# Side-chain replacements in an antibody Fv against an acyl carrier protein

A surface that mixes hydrocarbon with charge poses a difficult problem: a binder must cover the nonpolar groups without stripping water from polar ones and leaving them unpaired. This site on an acyl carrier protein from Pseudomonadaceae was such a surface, with methionine, valine and leucine lying among acidic and basic residues. Every structure and binding outcome described here was computed, and none was measured.

Target sequence: MVDLVEMRESIAKILSIPVDKLHGETRLENSENWDSMARIGIVAMVFEQARVSVSGEEIERVITLQDLFDLIDGKIKDAA

Starting Fv: VH: EVTLKESGPALVKPTQTLTLTCTFSGFSFTRIALAVGWIRQPPGKALEWLANILSDDKKYYNPSLKNRLTISKDTSKNQVVLTMTNMDPVDTATYYCARGDSNRFDVWGQGTMVTVSS VL: DIQMTQSPSSLSASVGDRVTITCLASEDIYSALAWYQQKPGKAPKLLIYAAKSLESGVPSRFSGSGSGTDYTLTISSLQPEDFATYYCQQGYRKTLTFGGGTKVEIK

Modelled complex:
């Protein structure tokens, strides 16, 4: 089990946006705070919470929150 | 091969406590994404999730039943145990244990029928 | 708690028909949705996870779609062995919930 509620809350905090503004279709790439430091923070958070490694190149290709969750799920399934 | 098997009494009297054991094999309960869960199904009715226990020992319960449920694990025996207090005839159901991986149940036990009757 | 509203509750269709089953979540579940098939007297079987991904060994006539709160299971060409009840399940919140089920009967 992965706590997707906690993960979504952590992403909102890293991006400095209200969690109620962060929807599945929200384009992370359009956030003013979607920079290299935020992406590094998200990669670190994903490892802490899900114990999977997402590369910097993979996180850079993420467009929406839903894309990010799909990427993480794929990493978890591959680690199995 | 991943397998899970439920065991426990087929008949329970009202007010008694039900104890069910899930014995699993074919995986180690060590990856963070893994859980073992319990799901019940009254005859002819929908699936109802009861509880999950995670590999790191976090526990989650159906909010409508959480005061009646306790879930625990014994990793040395490959077992997960569910207890449900104050049983009632409406709790008559087939009880399944299942492996959770990434928030879905990918392998299920065959289920065990529990009848609650005087 | 996330309520999962599944429709229809039952349907009857012919072999070869395209069958569509819907699942509505009371809030966004971010594609954390699974579909299960259950045949009489058997345990449920996972068909689709992460809304769209087909579990290994599941026939390609099954597909999932949707986002946000609205999700769909499609059987592109119904087969006799697809007589079953189908359930959706959200996995976004730690307190998991199932839909009420859809019974599919073959004419």
């Amino acid at each position: 089990m992965v706590d997707l509620v906690e993960m979504r809350e952590s992403i909102a905090k890293i991006l400095s946006i209200p969690v109620d503004k962060l929807h599945g279709e929200t384009r992370l790439e359009n956030s003013e705070n979607w920079d290299s430091m935020a992406r590094i923070g998200i990669v670190a958070m994903v490892f802490e919470q899900a114990r999977v490694s997402v590369s910097g190149e993979e996180i850079e290709r993420v467009i929406t929150l839903q894309d990010l969750f799909d990427l993480i799920d794929g990493k978890i399934k591959d680690a199995a | 091969e991943v397998t899970l098997k439920e065991s426990g009494p087929a008949l329970v009297k009202p007010t008694q406590t039900l104890t069910l054991t899930c014995t699993f094999s074919g995986f180690s309960f060590t990856r963070i994404a893994l859980a073992v869960g319990w799901i019940r199904q009254p005859p002819g009715k929908a699936l109802e999730w009861l509880a999950n226990i995670l590999s790191d020992d976090k526990k989650y319960y159906n909010p409508s039943l959480k005061n009646r449920l306790t879930i625990s694990k014994d990793t040395s025996k490959n077992q997960v145990v569910l207890t449900m207090t104050n049983m009632d005839p409406v709790d008559t159901a087939t009880y399944y244990c299942a492996r959770g991986d990434s928030n879905r149940f990918d392998v299920w036990g065959q289920g065990t029928m529990v009848t609650v009757s005087s | 708690d996330i309520q999962m509203t599944q429709s229809p509750s039952s349907l009857s269709a012919s072999v070869g028909d395209r069958v569509t089953i819907t699942c509505l979540a009371s809030e966004d579940i971010y594609s954390a949705l699974a579909w299960y098939q259950q045949k009489p007297g058997k345990a449920p079987k996972l068909l689709i996870y992460a809304a769209k991904s087909l579990e290994s060994g599941v026939p390609s006539r099954f597909s999932g779609s949707g986002s946000g709160t609205d999700y769909t299971l499609t059987i592109s060409s119904l087969q006799p062995e697809d007589f079953a009840t189908y359930y959706c399940q959200q996995g976004y919140r730690k307190t998991l919930t199932f839909g009420g089920g859809t019974k599919v009967e073959i004419k």

Binder residues carry HC (heavy chain) or LC (light chain) and are numbered sequentially along each chain; unprefixed residues belong to the target. Each design was made from, and compared with, the best one so far, called the baseline.

## LC tyrosine 30 to phenylalanine

Computed binding went up with this CDR-L1 replacement, which was carried forward. The tyrosine had hydrogen-bonded to Arg8 and packed against Arg8, His23, Gly24, Leu65 and Phe69. Phenylalanine lost the bond but kept the packing, suggesting that the ring mattered more than its hydroxyl. Its backbone took over from LC Ser31 in bonding to Gln66, and HC Ile32 gained a backbone hydrogen bond with Met1.

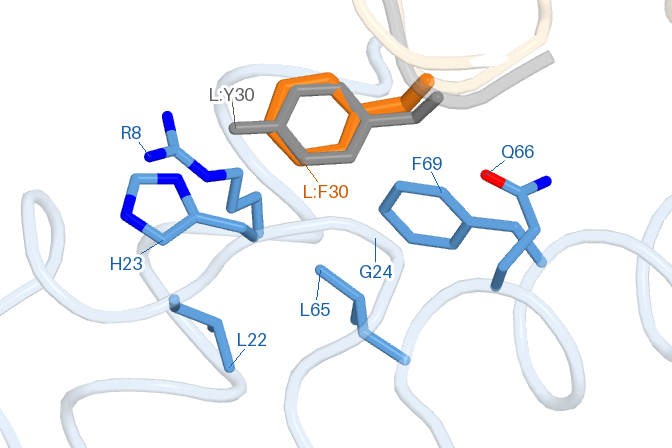
LC tyrosine 30 (gray) to phenylalanine (orange), with target residues including Arg8, Leu65 and Phe69 in blue. Each close-up shows one of several predicted models, with close polar atoms joined by dashes; the description keeps to bonds found in a majority of the models.

## HC serine 102 to histidine and LC lysine 94 to tyrosine

This design, altered in both CDR3 loops, scored far below the baseline. The serine had hydrogen-bonded to Asp73, and the lysine had formed a salt bridge with Asp3. Bulky rings may have disrupted either pairing, but no reliable complex was predicted.

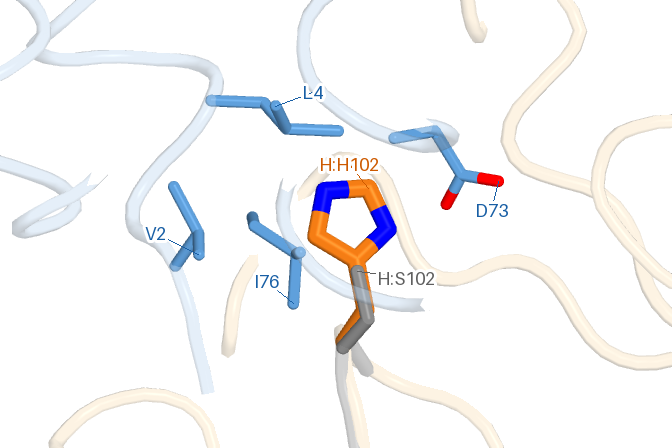
HC serine 102 to histidine, with target Val2, Leu4, Asp73 and Ile76.

## LC alanine 32 to arginine and LC tyrosine 92 to glutamine

Predicted affinity decreased sharply with these CDR-L1 and CDR-L3 replacements. The alanine had only grazed Leu4, whereas the tyrosine had covered Leu4 and Val5 and hydrogen-bonded to Arg8. The Fv could no longer be placed with confidence, perhaps because aromatic packing was lost or a long cation crowded a nonpolar patch.

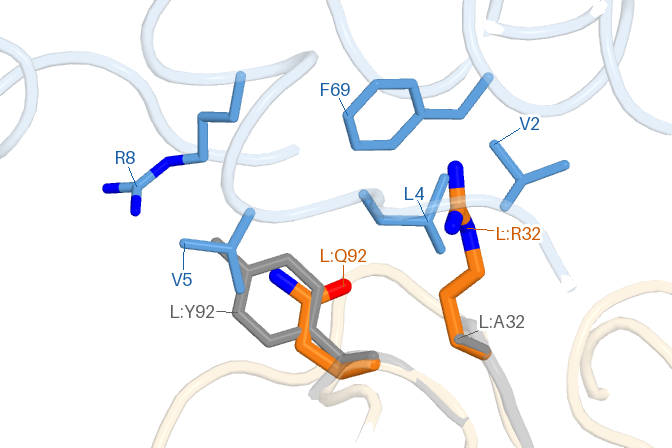
LC alanine 32 to arginine and tyrosine 92 to glutamine, overlaid on the earlier pose near target Leu4, Val5 and Arg8.

## LC arginine 93 to threonine

Computed binding was essentially unchanged by this CDR-L3 replacement, and the baseline stood. Both side chains merely brushed Val5, consistent with a peripheral position. The backbone bond between HC Ile32 and Met1 disappeared without evident cost.

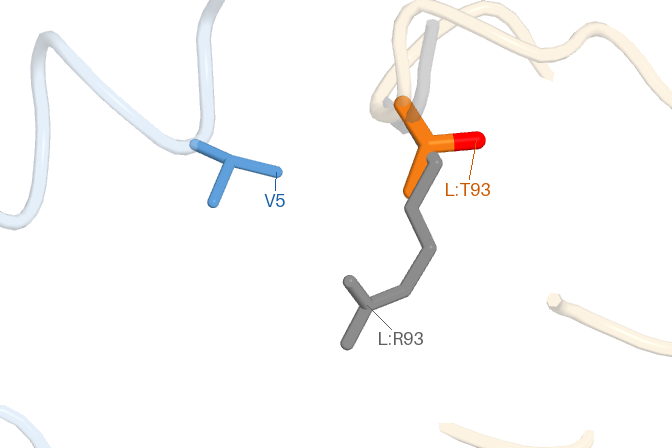
LC arginine 93 to threonine, beside target Val5.

## HC asparagine 103 to serine and LC phenylalanine 30 to tyrosine

By the model, this design was far less likely to bind, and its placement was uncertain. The CDR-H3 asparagine had rested on Met1 and hydrogen-bonded to the Val2 backbone, which the shorter serine might not reach. Because LC Tyr30 had been accommodated in the starting complex, suspicion fell mainly on the serine, although it was not tested alone.

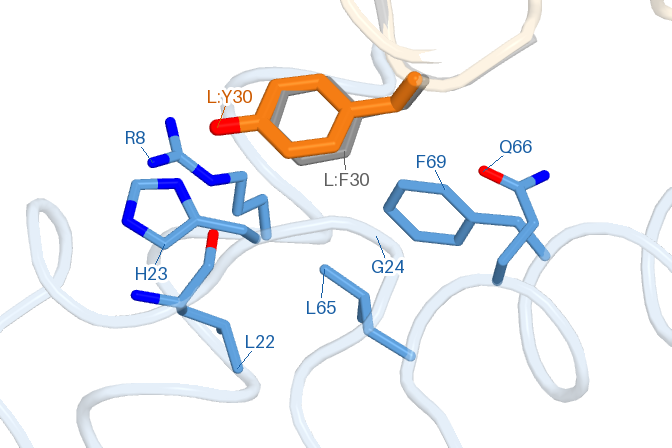
LC phenylalanine 30 to tyrosine, overlaid on the earlier pose near target Arg8, Leu65 and Phe69.

## LC lysine 94 to threonine

Predicted affinity increased, and this CDR-L3 replacement entered the baseline. Threonine gave up the salt bridge to Asp3 but still packed against that residue and also reached Met1. HC Asn52 and HC Tyr60 gained contact with Met1, as did HC Ser102 with Ile76, while HC Ile32 lost its backbone bond to Met1. Closer packing around the target's N-terminus apparently outweighed the ion pair.

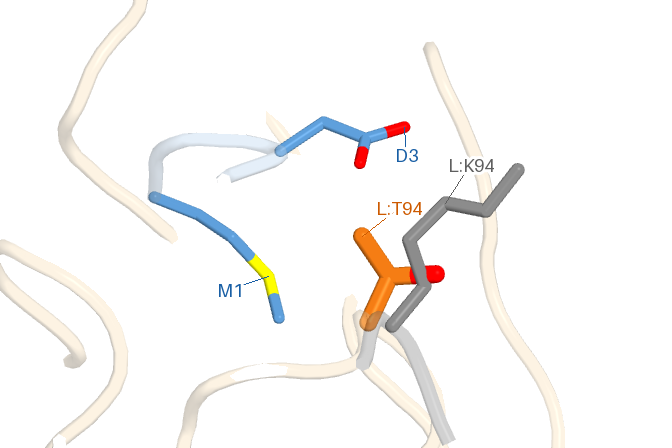
LC lysine 94 to threonine, with target Met1 and Asp3.

## LC serine 31 to leucine

With leucine in CDR-L1, computed binding went down. It packed against Gln66, which the serine had scarcely reached, but HC Tyr60 and LC Thr94 both lost contact with Met1. The local gain may have come at the expense of the fit elsewhere.

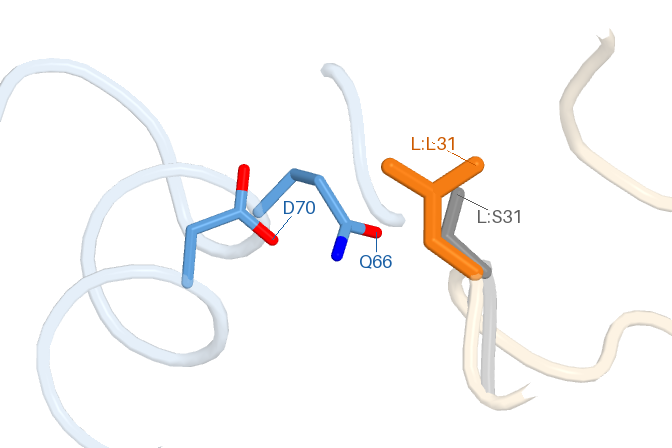
LC serine 31 to leucine, with target Gln66 and Asp70.

## HC tyrosine 60 to isoleucine and HC serine 102 to isoleucine

These CDR-H2 and CDR-H3 replacements scored far below the baseline and gave no dependable pose. The tyrosine had lain against Met1, while the serine had bonded to Asp73 and touched Ile76. Isoleucine offered neither a flat ring nor a hydroxyl, so either replacement could have been responsible.

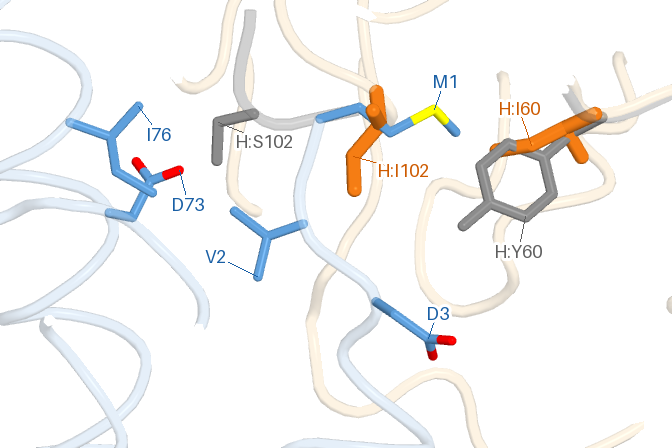
HC tyrosine 60 and serine 102, each to isoleucine, overlaid on the earlier pose near target Met1, Asp73 and Ile76.

## HC phenylalanine 29 to leucine and HC arginine 31 to leucine

A large decrease in predicted affinity followed these CDR-H1 replacements. HC Leu31 did not maintain the arginine's packing on Ala79, and LC Thr94 lost Met1. HC position 29 made no persistent target contact with either side chain, so any effect there was presumably on loop shape.

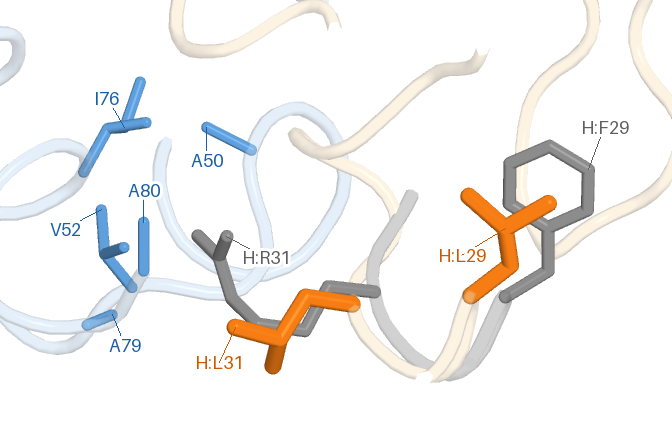
HC phenylalanine 29 and arginine 31, each to leucine, with target Val52, Ala79 and Ala80.

## HC serine 102 to leucine, LC glutamate 55 to tyrosine and LC leucine 96 to arginine

Computed binding went down steeply for this combination across CDR-H3, CDR-L2 and CDR-L3, and no trustworthy complex emerged. It removed the hydroxyl that had bonded to Asp73 and the carboxylate that had paired with Lys77, and put a charge where leucine had met Met1. Each was a plausible liability, but their effects could not be separated.

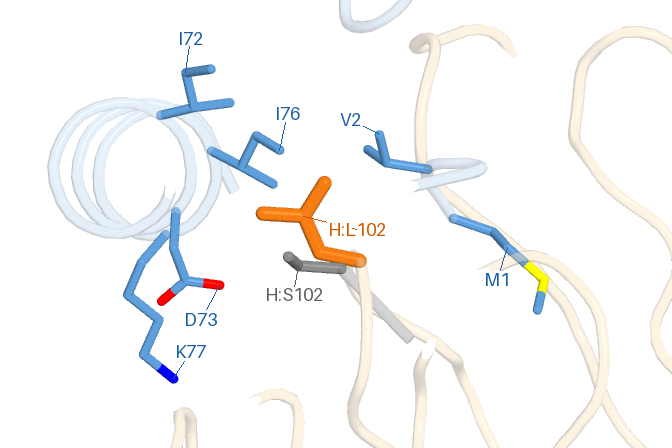
HC serine 102 to leucine, overlaid on the earlier pose near target Asp73, Ile76 and Lys77.

## HC arginine 31 to isoleucine

This lone CDR-H1 replacement scored far below the baseline. Isoleucine only skimmed Ala79, where arginine had packed, and HC Asn52 and HC Tyr60 lost Met1. Like the earlier leucine, it may have lacked the reach to engage the end of the target's last helix.

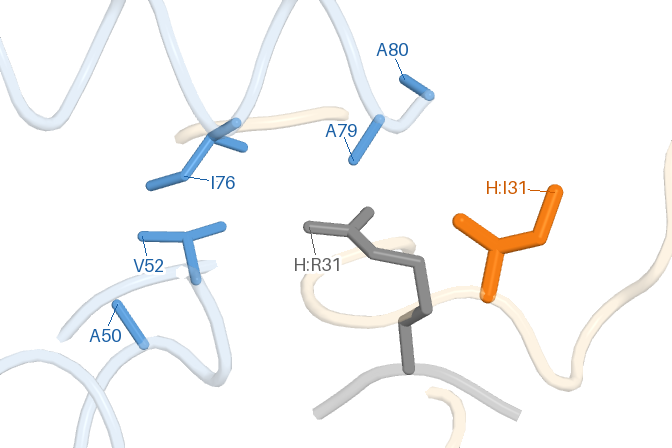
HC arginine 31 to isoleucine, with target Val52, Ala79 and Ala80.

## HC asparagine 103 to tyrosine

Tyrosine at this CDR-H3 position made the Fv far less likely to bind, by the model. Asparagine had fitted against Met1 and Val2 and bonded to the Val2 backbone; the variant had no well-defined pose. Together with the serine design, this suggested a need for an amide of the original size.

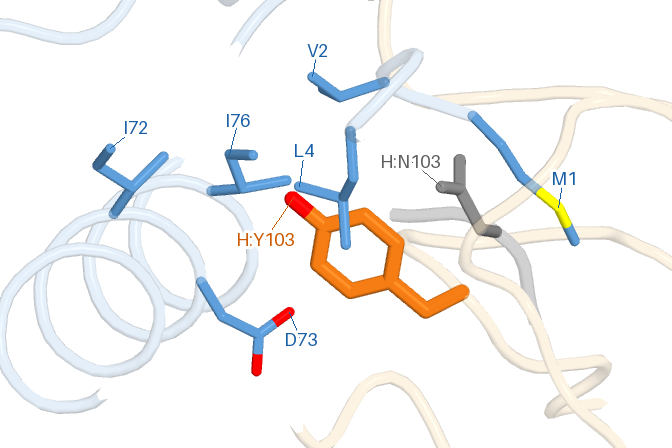
HC asparagine 103 to tyrosine, with target Met1, Val2 and Asp73.

## HC aspartate 101 to valine and LC arginine 93 to threonine

The design scored above the baseline, and both replacements were kept. In CDR-H3, aspartate had made only glancing contact with Lys77 and Ala80, whereas valine packed on Ala80, a suitably nonpolar partner. LC Thr93 remained marginal to Val5 and had been neutral in an earlier baseline, so valine was the likelier cause. The gain came despite loss of the LC Glu55 salt bridge with Lys77 and of LC Thr94 packing on Met1.

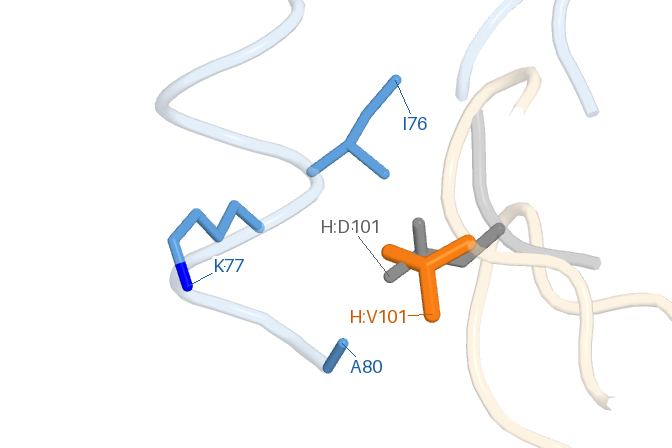
HC aspartate 101 to valine, with target Ile76, Lys77 and Ala80.

## HC isoleucine 32 to aspartate and HC asparagine 52 to valine

Predicted affinity stayed about level, and neither replacement was retained. In CDR-H1, aspartate lay against Arg51 as isoleucine had, without forming a salt bridge. The CDR-H2 valine turned a faint contact with Met1 into packing, but HC Ala33 lost its backbone bond to that residue. These effects may have cancelled.

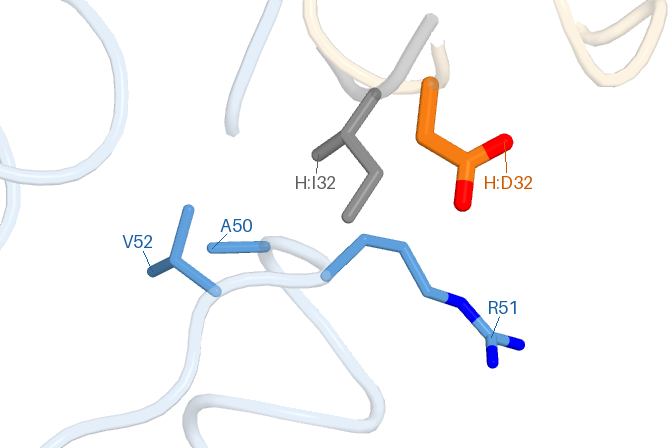
HC isoleucine 32 to aspartate, with target Ala50, Arg51 and Val52.

## LC glutamate 55 to aspartate and LC glycine 91 to alanine

Computed binding went down with this pair. The shorter CDR-L2 acid lost an already faint contact with Lys77, and the CDR-L3 alanine grazed only Leu4, where glycine had also grazed Val2. LC Thr94 regained Met1. Such small shifts did not clearly explain the decline.

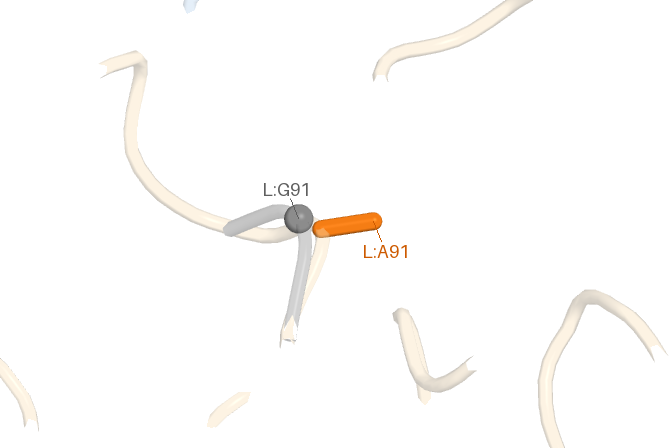
LC glycine 91 to alanine, with no target residue near enough to be drawn.

## HC arginine 31 to tyrosine, HC arginine 104 to serine and LC tyrosine 92 to asparagine

The model rated this design less likely to bind. HC Tyr31 packed on Val52 and Ala79 in place of arginine's hydrogen bond to the Ala79 backbone. In CDR-H3, serine forfeited the salt bridge to Asp73, while LC Asn92 kept the Arg8 bond but uncovered Leu4 and Val5. Salt bridges gained from HC Asp106 and LC Glu55 to Lys77 apparently did not compensate.

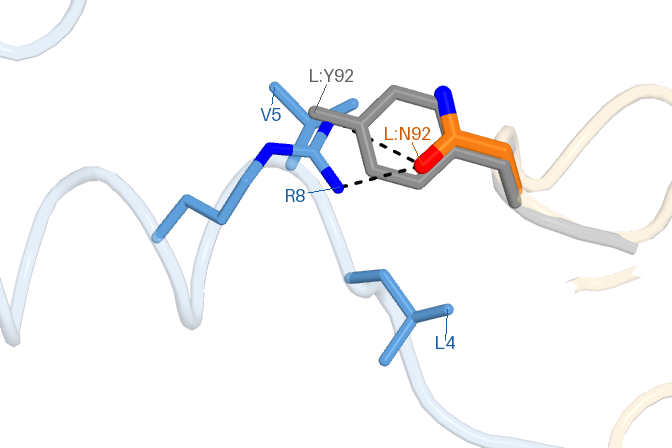
LC tyrosine 92 to asparagine, with target Leu4, Val5 and Arg8.

## HC threonine 30 to asparagine, HC isoleucine 32 to proline and HC leucine 54 to glycine

Predicted affinity increased, and these CDR-H1 and CDR-H2 replacements were adopted together. HC position 30 still made no lasting target contact, and proline preserved the packing on Arg51. Glycine gave up leucine's contact with Met1, and HC Ala33 lost its backbone bond there. The contacts therefore did not explain the gain, although proline and glycine may have favored different loop conformations.

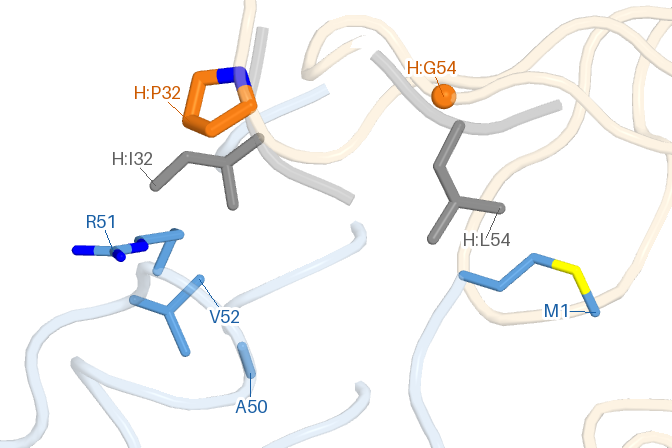
HC isoleucine 32 to proline and leucine 54 to glycine, with target Met1 and Arg51.

## The accumulated replacements

That last design was the best overall, scoring far above the start with a confidently predicted interface. It carried HC Asn30, Pro32, Gly54 and Val101, together with LC Phe30, Thr93 and Thr94.

Final Fv: VH: EVTLKESGPALVKPTQTLTLTCTFSGFSFNRPALAVGWIRQPPGKALEWLANIGSDDKKYYNPSLKNRLTISKDTSKNQVVLTMTNMDPVDTATYYCARGVSNRFDVWGQGTMVTVSS VL: DIQMTQSPSSLSASVGDRVTITCLASEDIFSALAWYQQKPGKAPKLLIYAAKSLESGVPSRFSGSGSGTDYTLTISSLQPEDFATYYCQQGYTTTLTFGGGTKVEIK

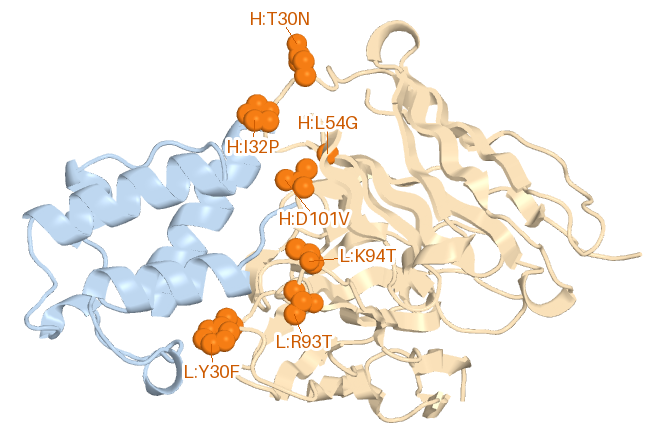
The final complex, with the target pale blue, the binder pale orange and side chains that differ from the start as orange spheres.

## What the predictions favored

The predictions favored a binder that enclosed the target's N-terminus. HC Asn103 supplied a compact amide for the Val2 backbone, while HC Asn52, HC Tyr60, LC Thr94 and LC Leu96 surrounded Met1. At LC 94, a small neutral side chain outperformed a salt-bridging lysine.

Aromatic rings suited the neighboring helices, with LC Phe30 against Arg8, Leu65 and Phe69, and LC Tyr92 over Leu4 and Val5. Along the last helix, the favored arrangement met Asp73 with the hydroxyl of HC Ser102 and the charge of HC Arg104, and met Ile76 and Ala80 with the nonpolar HC Val101. Arginine remained preferred at HC 31, although it was not among the final contacts.

The clearest things to avoid were a bulky ring at HC 103, isoleucine at HC 31 and leucine at LC 31. Every design that enlarged HC Ser102 or removed the LC Tyr92 ring also lost predicted affinity, though always alongside other replacements. Added contacts or salt bridges did not by themselves ensure better computed binding.